# Side-chain swaps in a nanobody against FK506-binding protein 2

The target is the FKBP-type PPIase domain of FK506-binding protein 2 from Emericella nidulans.

Target sequence: GDTVKMHYRGTLAEDGSQFDASYDRGTPFKFKLGAGRVIKGWDEGLLDMCVGEKRTLTIPPEYGYGDRGIGPIPGGATLIFQTELLEIE

Starting nanobody, numbered sequentially along the chain: QVQLQESGGGLVQPGGSLRLSCAASGSIENMDALGWYRQPPGKQREWVATISFQEGKYYADSVKGRFAISRDNAKNTVYLQMNDLKPEDTAVYYCNALKHDDESWGQGTQVTVSS

Here is the predicted structure of the unmutated complex.
């Protein structure tokens, strides 16, 4: 239930292409963990992180954007997120 | 599932602008993604723009630099600002919301770009 600030980089497992990165925007992403504010793979995969920890998540489509996708992310895509926890508020 | 209703379509001359709105029956704050798609006459539906839960904004190449997606969570509304419109932008525009496996579509709003 904690509010966290994180940097992340998202890539497609199939070809390694980057679809998003907080580093490119220069601003960490802030959200309440475990509260349904993010995709399922994030809410479950980021539990118990420590400040300063870097964690790589491999998210199957059922925990990500499913069979439909969201435009730049094709349906059925497995997502790789490299995450870094900066702060717990 | 939320219910989605688009508005703001119409007839506009080439080079003109329109702002589409998509009103949701419930909260859009926790959606995994919100987006706009379009179906040109006689063609299959195609992707136009997406805003993700991380506020990442993505556009089809054909509309980059001319269209801007945004959202207002307090009003449960998604917007598509369309500038420098071209006849090729003529289509029915659909709003879409995705939460896990739950997908919602609006009924569409017609945009016609013609002199």
């Amino acid at each position: 239930g904690d509010t966290v600030k994180m940097h992340y980089r998202g890539t497609l497992a199939e070809d390694g292409s980057q679809f998003d990165a907080s580093y490119d925007r220069g601003t960490p992403f802030k959200f309440k963990l475990g509260a349904g504010r993010v995709i399922k793979g994030w809410d479950e995969g980021l539990l118990d992180m420590c400040v300063g920890e870097k964690r790589t998540l491999t998210i199957p489509p059922e925990y990500g954007y499913g069979d439909r996708g969201i435009g730049p992310i094709p349906g059925g895509a497995t997502l790789i997120f490299q995450t870094e926890l900066l702060e717990i508020e | 599932q939320v219910q989605l209703q688009e508005s703001g379509g119409g007839l506009v001359q080439p080079g003109g602008s329109l702002r589409l709105s998509c009103a949701a029956s419930g909260s859009i704050e926790n959606m995994d993604a919100l987006g706009w798609y379009r179906q040109p006459p006689g063609k299959q539906r195609e992707w136009v723009a997406t805003i993700s839960f991380q506020e990442g904004k993505y556009y089809a190449d054909s509309v980059k630099g001319r269209f801007a997606i945004s959202r207002d969570n307090a009003k449960n509304t998604v917007y598509l600002q369309m500038n420098d419109l071209k006849p090729e932008d003529t289509a029915v525009y659909y709003c879409n919301a995705l939460k896990h496996d739950d997908e919602s579509w609006g009924q569409g709003t017609q945009v016609t770009v013609s002199s």

All structures and binding outcomes here are computed, not measured.

## Trial 1: serine in place of Tyr58

Taken on its own, serine in place of the binder's Tyr58 is predicted to disfavor binding. In CDR2, the tyrosine hydrogen-bonds to target Asp20 and lies against both Asp20 and Pro72. The serine variant yields no reliable model of the complex, but such a short side chain probably cannot cover the same surface.

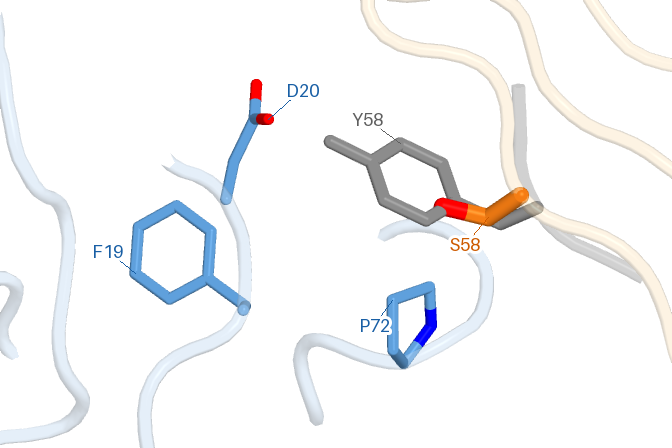
Serine in place of Tyr58 near target Phe19, Asp20 and Pro72, with the old side chain gray, the new one orange and target residues blue. Dashes in these pictures mark polar contacts in a single prediction; the description keeps to bonds found in a majority of the models.

## Trial 2: valine in place of Asn96

With valine in place of Asn96 in CDR3, the binder is predicted to engage the target less well than the best design so far, still the starting sequence. Asparagine hydrogen-bonds to target Arg68, which valine's side chain cannot do. That is a plausible cause, though the variant cannot be placed on the target with confidence.

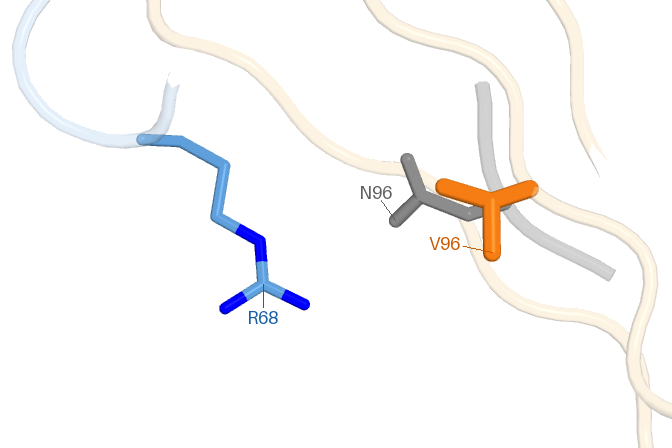
Valine in place of Asn96, with target Arg68.

## Trial 3: leucine in place of Gln54

For leucine in place of Gln54 in CDR2, predicted binding goes up. Glutamine rests against target Tyr8 and Phe29. Leucine keeps those contacts and also reaches Trp42 and Phe81, while its backbone hydrogen-bonds to target Arg25. This aromatic pocket likely suits a hydrocarbon side chain better than a polar amide. Leu54 is carried forward.

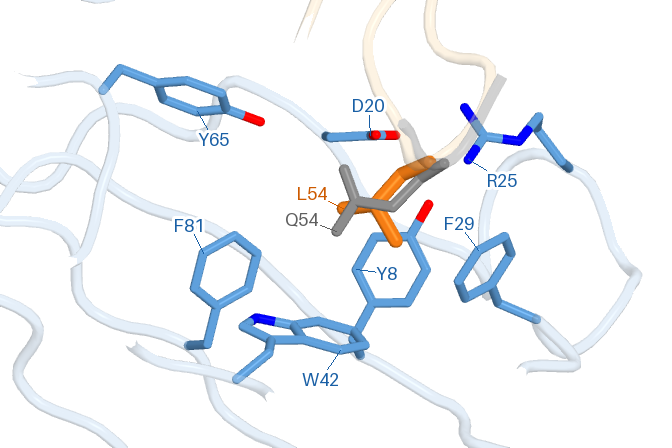
Leucine in place of Gln54 among target Tyr8, Arg25, Phe29, Trp42 and Phe81.

## Trial 4: aspartate in place of Glu103

By itself, aspartate in place of Glu103 in CDR3 appears to favor binding in the model. Both acids sit against target Arg68 and form a salt bridge with it. What changes is that the binder's framework Trp105 now meets Arg68 too, perhaps because the shorter acid holds the arginine nearer the ring. Asp103 stays.

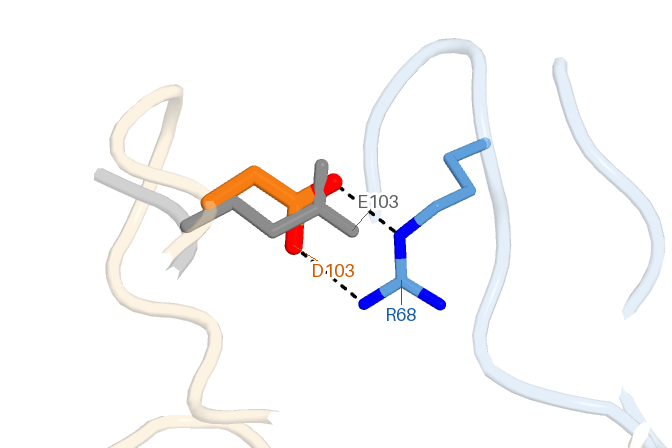
Aspartate in place of Glu103, with target Arg68.

## Trial 5: asparagine in place of Asp101

With asparagine in place of Asp101 in CDR3, the target is predicted to be engaged about as well as by the best design so far. The aspartate has no stable partner, and asparagine only grazes target Glu62. Binder Leu98 settles against target Tyr65, without evident benefit. The swap is not kept.

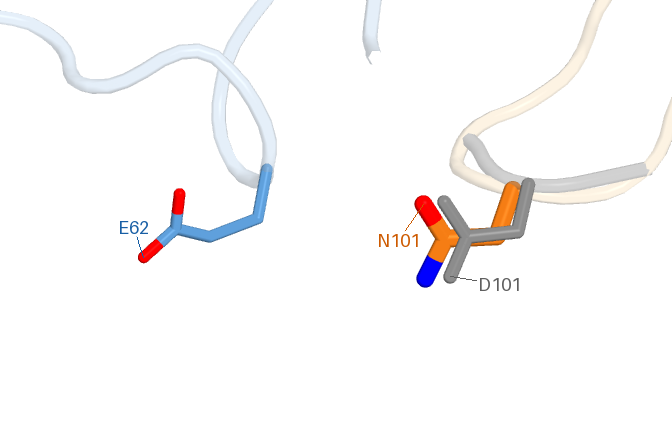
Asparagine in place of Asp101, with target Glu62.

## Trial 6: arginine in place of Tyr58

Arginine in place of Tyr58 sends predicted binding sharply down. Like tyrosine in the current design, it hydrogen-bonds to the backbone of target Phe19 and contacts Pro72, but it misses the bond to Asp20. Elsewhere, binder Thr50 loses its hydrogen bond to the target's Ile70 backbone, and binder Asn30 leaves target Gly36. A flexible, charged chain seems a poor substitute for the ring.

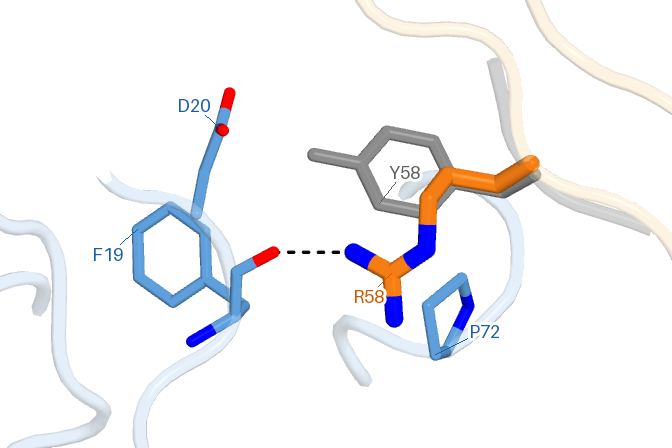
Arginine in place of Tyr58 near target Phe19, Asp20 and Pro72.

## Trial 7: asparagine in place of Leu98

On its own, asparagine in place of Leu98 in CDR3 is predicted to disfavor binding strongly. Leucine only brushes target Tyr65, Arg68, Gly69 and Ile70, and asparagine makes no lasting contact. Yet binder Thr50, Leu54 and Tyr58 all lose hydrogen bonds, to target Ile70, Arg25 and Phe19 respectively. Leucine may help seat the whole binder, despite its light touch.

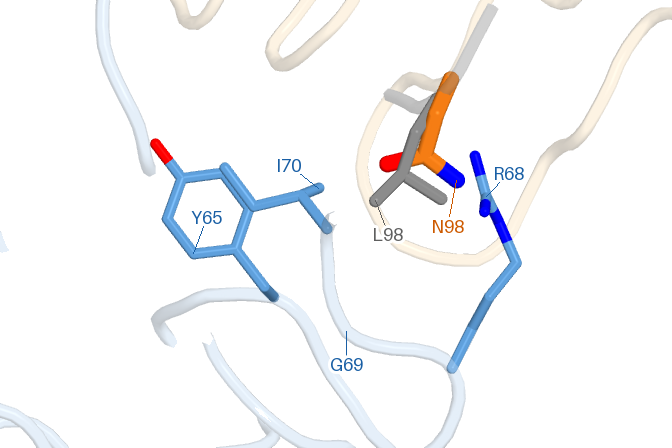
Asparagine in place of Leu98 near target Tyr65, Arg68, Gly69 and Ile70.

## Trial 8: phenylalanine in place of Leu98

With phenylalanine in place of Leu98, modelled binding is weaker than for the best design so far. The ring presses more firmly on target Tyr65 and Arg68, and new hydrogen bonds link binder Asp32 to target Tyr65 and binder His100 to target Glu62. However, binder Trp105 loses Arg68. The extra bulk may disturb the arrangement around that arginine, so added contacts need not mean a better design.

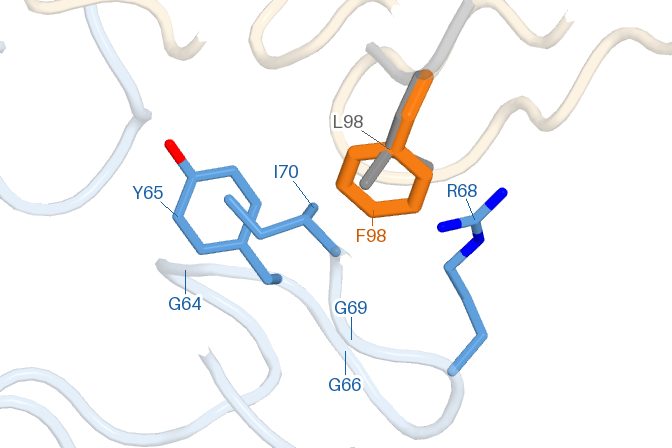
Phenylalanine in place of Leu98 beside target Tyr65 and Arg68.

## Trial 9: asparagine in place of Tyr58

For asparagine in place of Tyr58, the predicted direction is steeply downward. Contact with target Pro72 survives, but the hydrogen bonds to Phe19 and Asp20 do not. Binder Thr50 also loses its bond to target Ile70, and Trp105 comes off target Arg68. Together with serine and arginine, this suggests that polar groups cannot replace an aromatic ring here.

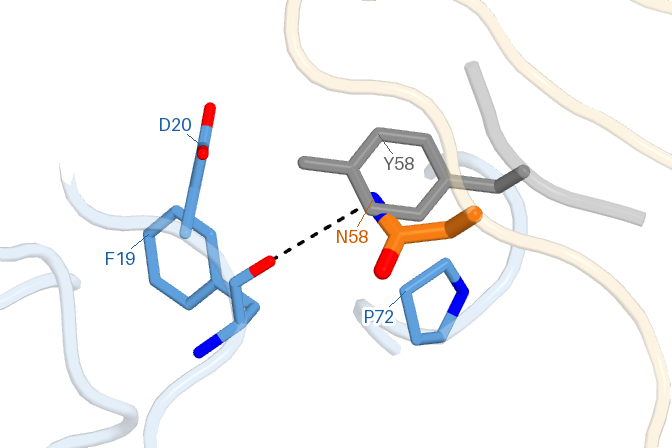
Asparagine in place of Tyr58 near target Phe19, Asp20 and Pro72.

## Trial 10: lysine in place of Thr50

Taken alone, lysine in place of Thr50 in CDR2 is predicted to hurt binding badly. Threonine fits against target Ile70 and hydrogen-bonds to its backbone. No dependable pose emerges for lysine, but a long, charged chain probably has little room against this nonpolar residue.

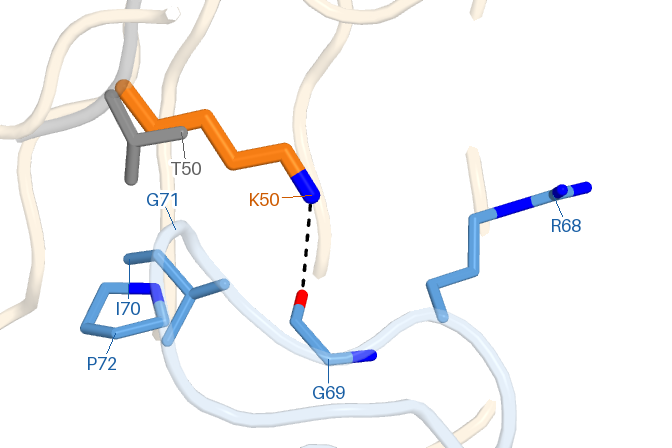
Lysine in place of Thr50 beside the target loop from Arg68 to Pro72.

## Trial 11: leucine in place of Asp32

With leucine in place of Asp32 in CDR1, the target is predicted to be engaged far less well than by the best design so far. Aspartate lies against target Ile39 and Tyr65, whereas leucine trades Tyr65 for Val38. Binder Phe53 and Tyr58 gain contact with target Phe29 and Asp20, but binder Asn30 and Lys99 both lose hold of target Gly36. Leucine looks suited to these nonpolar neighbors, yet it may shift the binder against that loop.

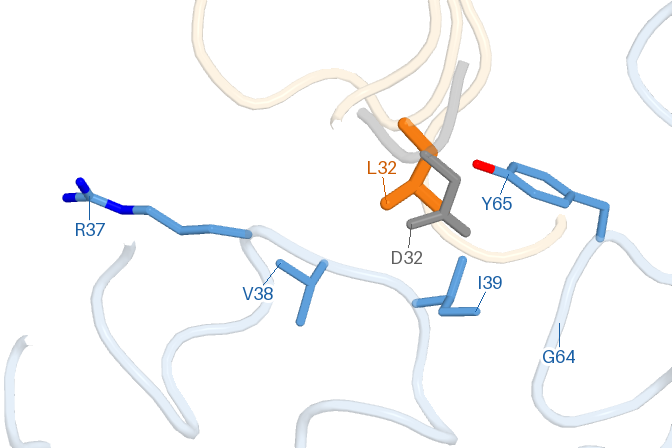
Leucine in place of Asp32 near target Val38, Ile39 and Tyr65.

## Trial 12: alanine in place of Asn96

Alanine in place of Asn96 moves predicted binding down. The hydrogen bond to target Arg68 gives way to a glancing contact, and new packing between binder Leu98 and target Tyr65 does not compensate. Since both alanine and valine fall short, the missing amide is a likelier explanation than size.

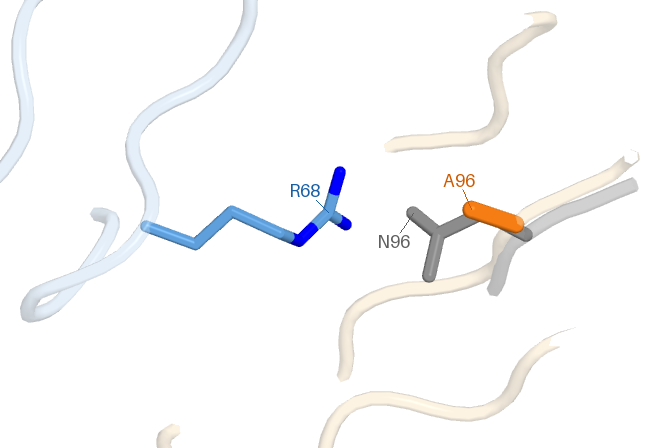
Alanine in place of Asn96, with target Arg68.

## Trial 13: tyrosine in place of Leu54

By itself, tyrosine in place of Leu54 appears to disfavor binding heavily in the model. It keeps target Tyr8, Phe29 and Phe81 and adds Asp20, but loses Trp42 and the backbone bond to Arg25. Binder Phe53 and Tyr58 gain packing on target Phe29 and Asp20, while Tyr58 loses its bond to Phe19. The pocket may not seat a large, polar-tipped ring as well as it seats leucine.

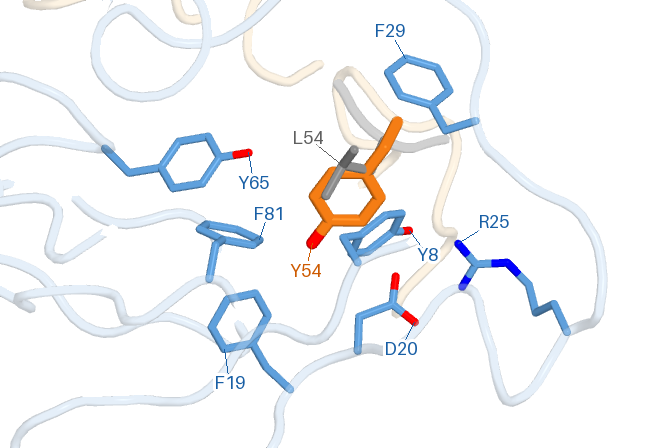
Tyrosine in place of Leu54 among target Tyr8, Asp20, Arg25, Phe29 and Phe81.

## Trial 14: threonine in place of Asp103

With threonine in place of Asp103, predicted binding falls below that of the best design so far. The salt bridge to target Arg68 disappears, and threonine hardly reaches the arginine. Negative charge seems to matter here, with aspartate presenting it better than glutamate.

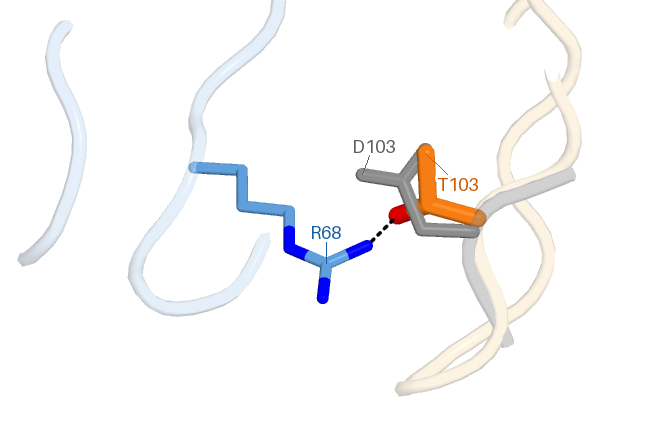
Threonine in place of Asp103, with target Arg68.

## Trial 15: serine, arginine, isoleucine and tyrosine at 29, 53, 54 and 56

This trial puts serine in place of Glu29, arginine in place of Phe53, isoleucine in place of Leu54 and tyrosine in place of Gly56. Predicted binding drops sharply, and no trustworthy pose results.

Serine cannot keep Glu29's salt bridge with target Arg37. Arginine brings charge to where Phe53 nestles among target Val38, Ile39, Trp42 and Tyr65. Isoleucine changes the shape offered to the aromatic pocket, and tyrosine adds bulk near target Asp20 and Arg25. Any of these could contribute, and none can be singled out.

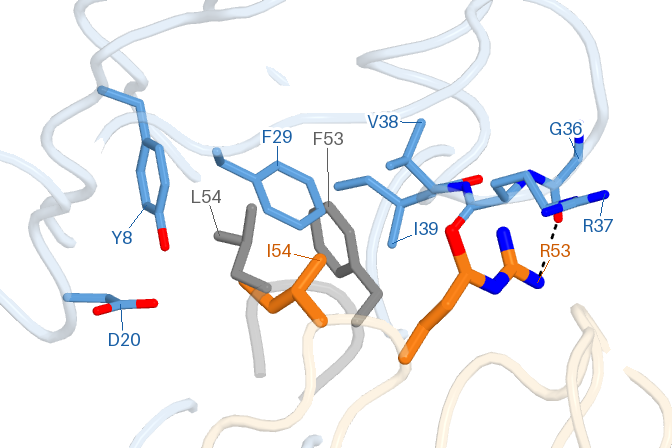
Arginine in place of Phe53 and isoleucine in place of Leu54, near target Tyr8, Phe29, Val38 and Ile39.

## Trial 16: lysine in place of Gly56

Taken on its own, lysine in place of Gly56 in CDR2 is predicted to favor binding. Glycine scarcely meets target Asp20 and Arg25, while lysine rests against Asp20, where its positive charge may help. It also sits near the like-charged Arg25, and hydrogen bonds are lost from binder Leu54 to Arg25 and from binder Tyr58 to Asp20. The contacts thus only partly explain the gain. Lys56 is carried forward.

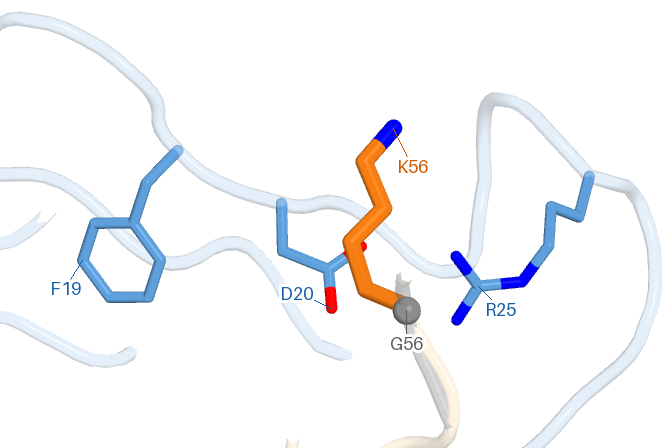
Lysine in place of Gly56 near target Phe19, Asp20 and Arg25.

## Trial 17: glutamate, tyrosine, threonine and alanine at 32, 53, 96 and 98

With glutamate in place of Asp32, tyrosine in place of Phe53, threonine in place of Asn96 and alanine in place of Leu98, the target is predicted to be engaged far less well than by the best design so far.

The complex cannot be modelled with confidence. The swaps lengthen the acid beside target Ile39 and Tyr65, add a hydroxyl in a largely nonpolar site, remove the amide that bonds to target Arg68 and shrink the side chain near Tyr65. Earlier trials make positions 32, 96 and 98 suspect, but the loss cannot be assigned to any one swap.

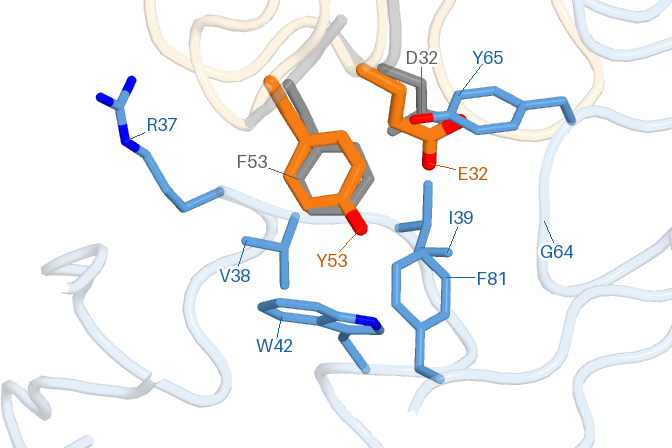
Tyrosine in place of Phe53 and glutamate in place of Asp32, near target Val38, Ile39, Trp42 and Tyr65.

## Trial 18: threonine, phenylalanine and asparagines at 52, 58, 100 and 101

This trial combines threonine in place of Ser52, phenylalanine in place of Tyr58, and asparagine in place of both His100 and Asp101. Predicted binding goes up, and all four swaps are kept.

Thr52 packs against target Tyr65, which serine only skimmed. Phe58 gives up the hydrogen bond to target Phe19 but still covers Phe19 and Pro72 and adds Ile73, consistent with the ring mattering more than the hydroxyl. Asn100 has less contact with target Lys40 than histidine had. Asn101, unlike the unpartnered aspartate, lies against target Gly66 and hydrogen-bonds to Asp67 and its backbone.

Elsewhere, binder Phe53 gains target Phe29, Leu54 regains its bond to target Arg25, and Thr50 loses its bond to target Ile70. Asn101 alone was about neutral in an earlier background, so the credit belongs to the group.

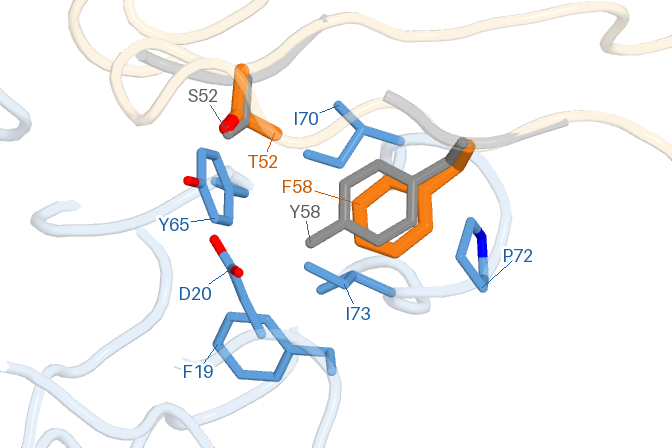
Phenylalanine in place of Tyr58 and threonine in place of Ser52, near target Phe19, Tyr65, Pro72 and Ile73.

## The resulting design

The best design overall comes from trial 18 and carries Thr52, Leu54, Lys56, Phe58, Asn100, Asn101 and Asp103. Its interface is modelled with confidence, and its predicted binding is far better than that of the starting nanobody.

Final sequence: QVQLQESGGGLVQPGGSLRLSCAASGSIENMDALGWYRQPPGKQREWVATITFLEKKFYADSVKGRFAISRDNAKNTVYLQMNDLKPEDTAVYYCNALKNNDDSWGQGTQVTVSS

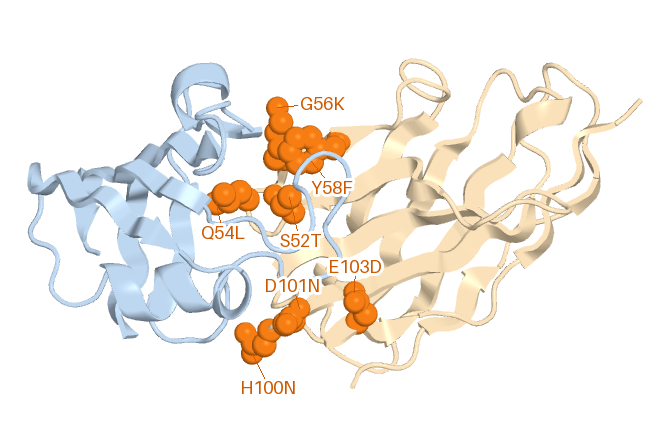
The whole final complex, with the target pale blue, the binder pale orange and side chains that differ from the start as orange spheres.

## What this target wants from a binder

The predictions favor nonpolar CDR2 side chains in the target's aromatic pocket: leucine at 54 against Tyr8, Phe29, Trp42 and Phe81, alongside Phe53, which was never varied alone. They also favor an aromatic ring at binder position 58 over target Pro72, a compact threonine at 50 against target Ile70, and lysine at 56 beside target Asp20.

Around target Arg68, they favor the binder's Asn96 as a hydrogen-bond partner and Asp103 as a short acid, with Trp105 alongside. Near target Tyr65, leucine at 98 and aspartate at 32 outperform the alternatives tried. Thr52, Phe58, Asn100 and Asn101 have support only as a set.

The predictions argue against non-aromatic residues at 58, tyrosine at 54, lysine at 50, leucine at 32, a polar or bulkier residue at 98, and removing the polar partners of target Arg68.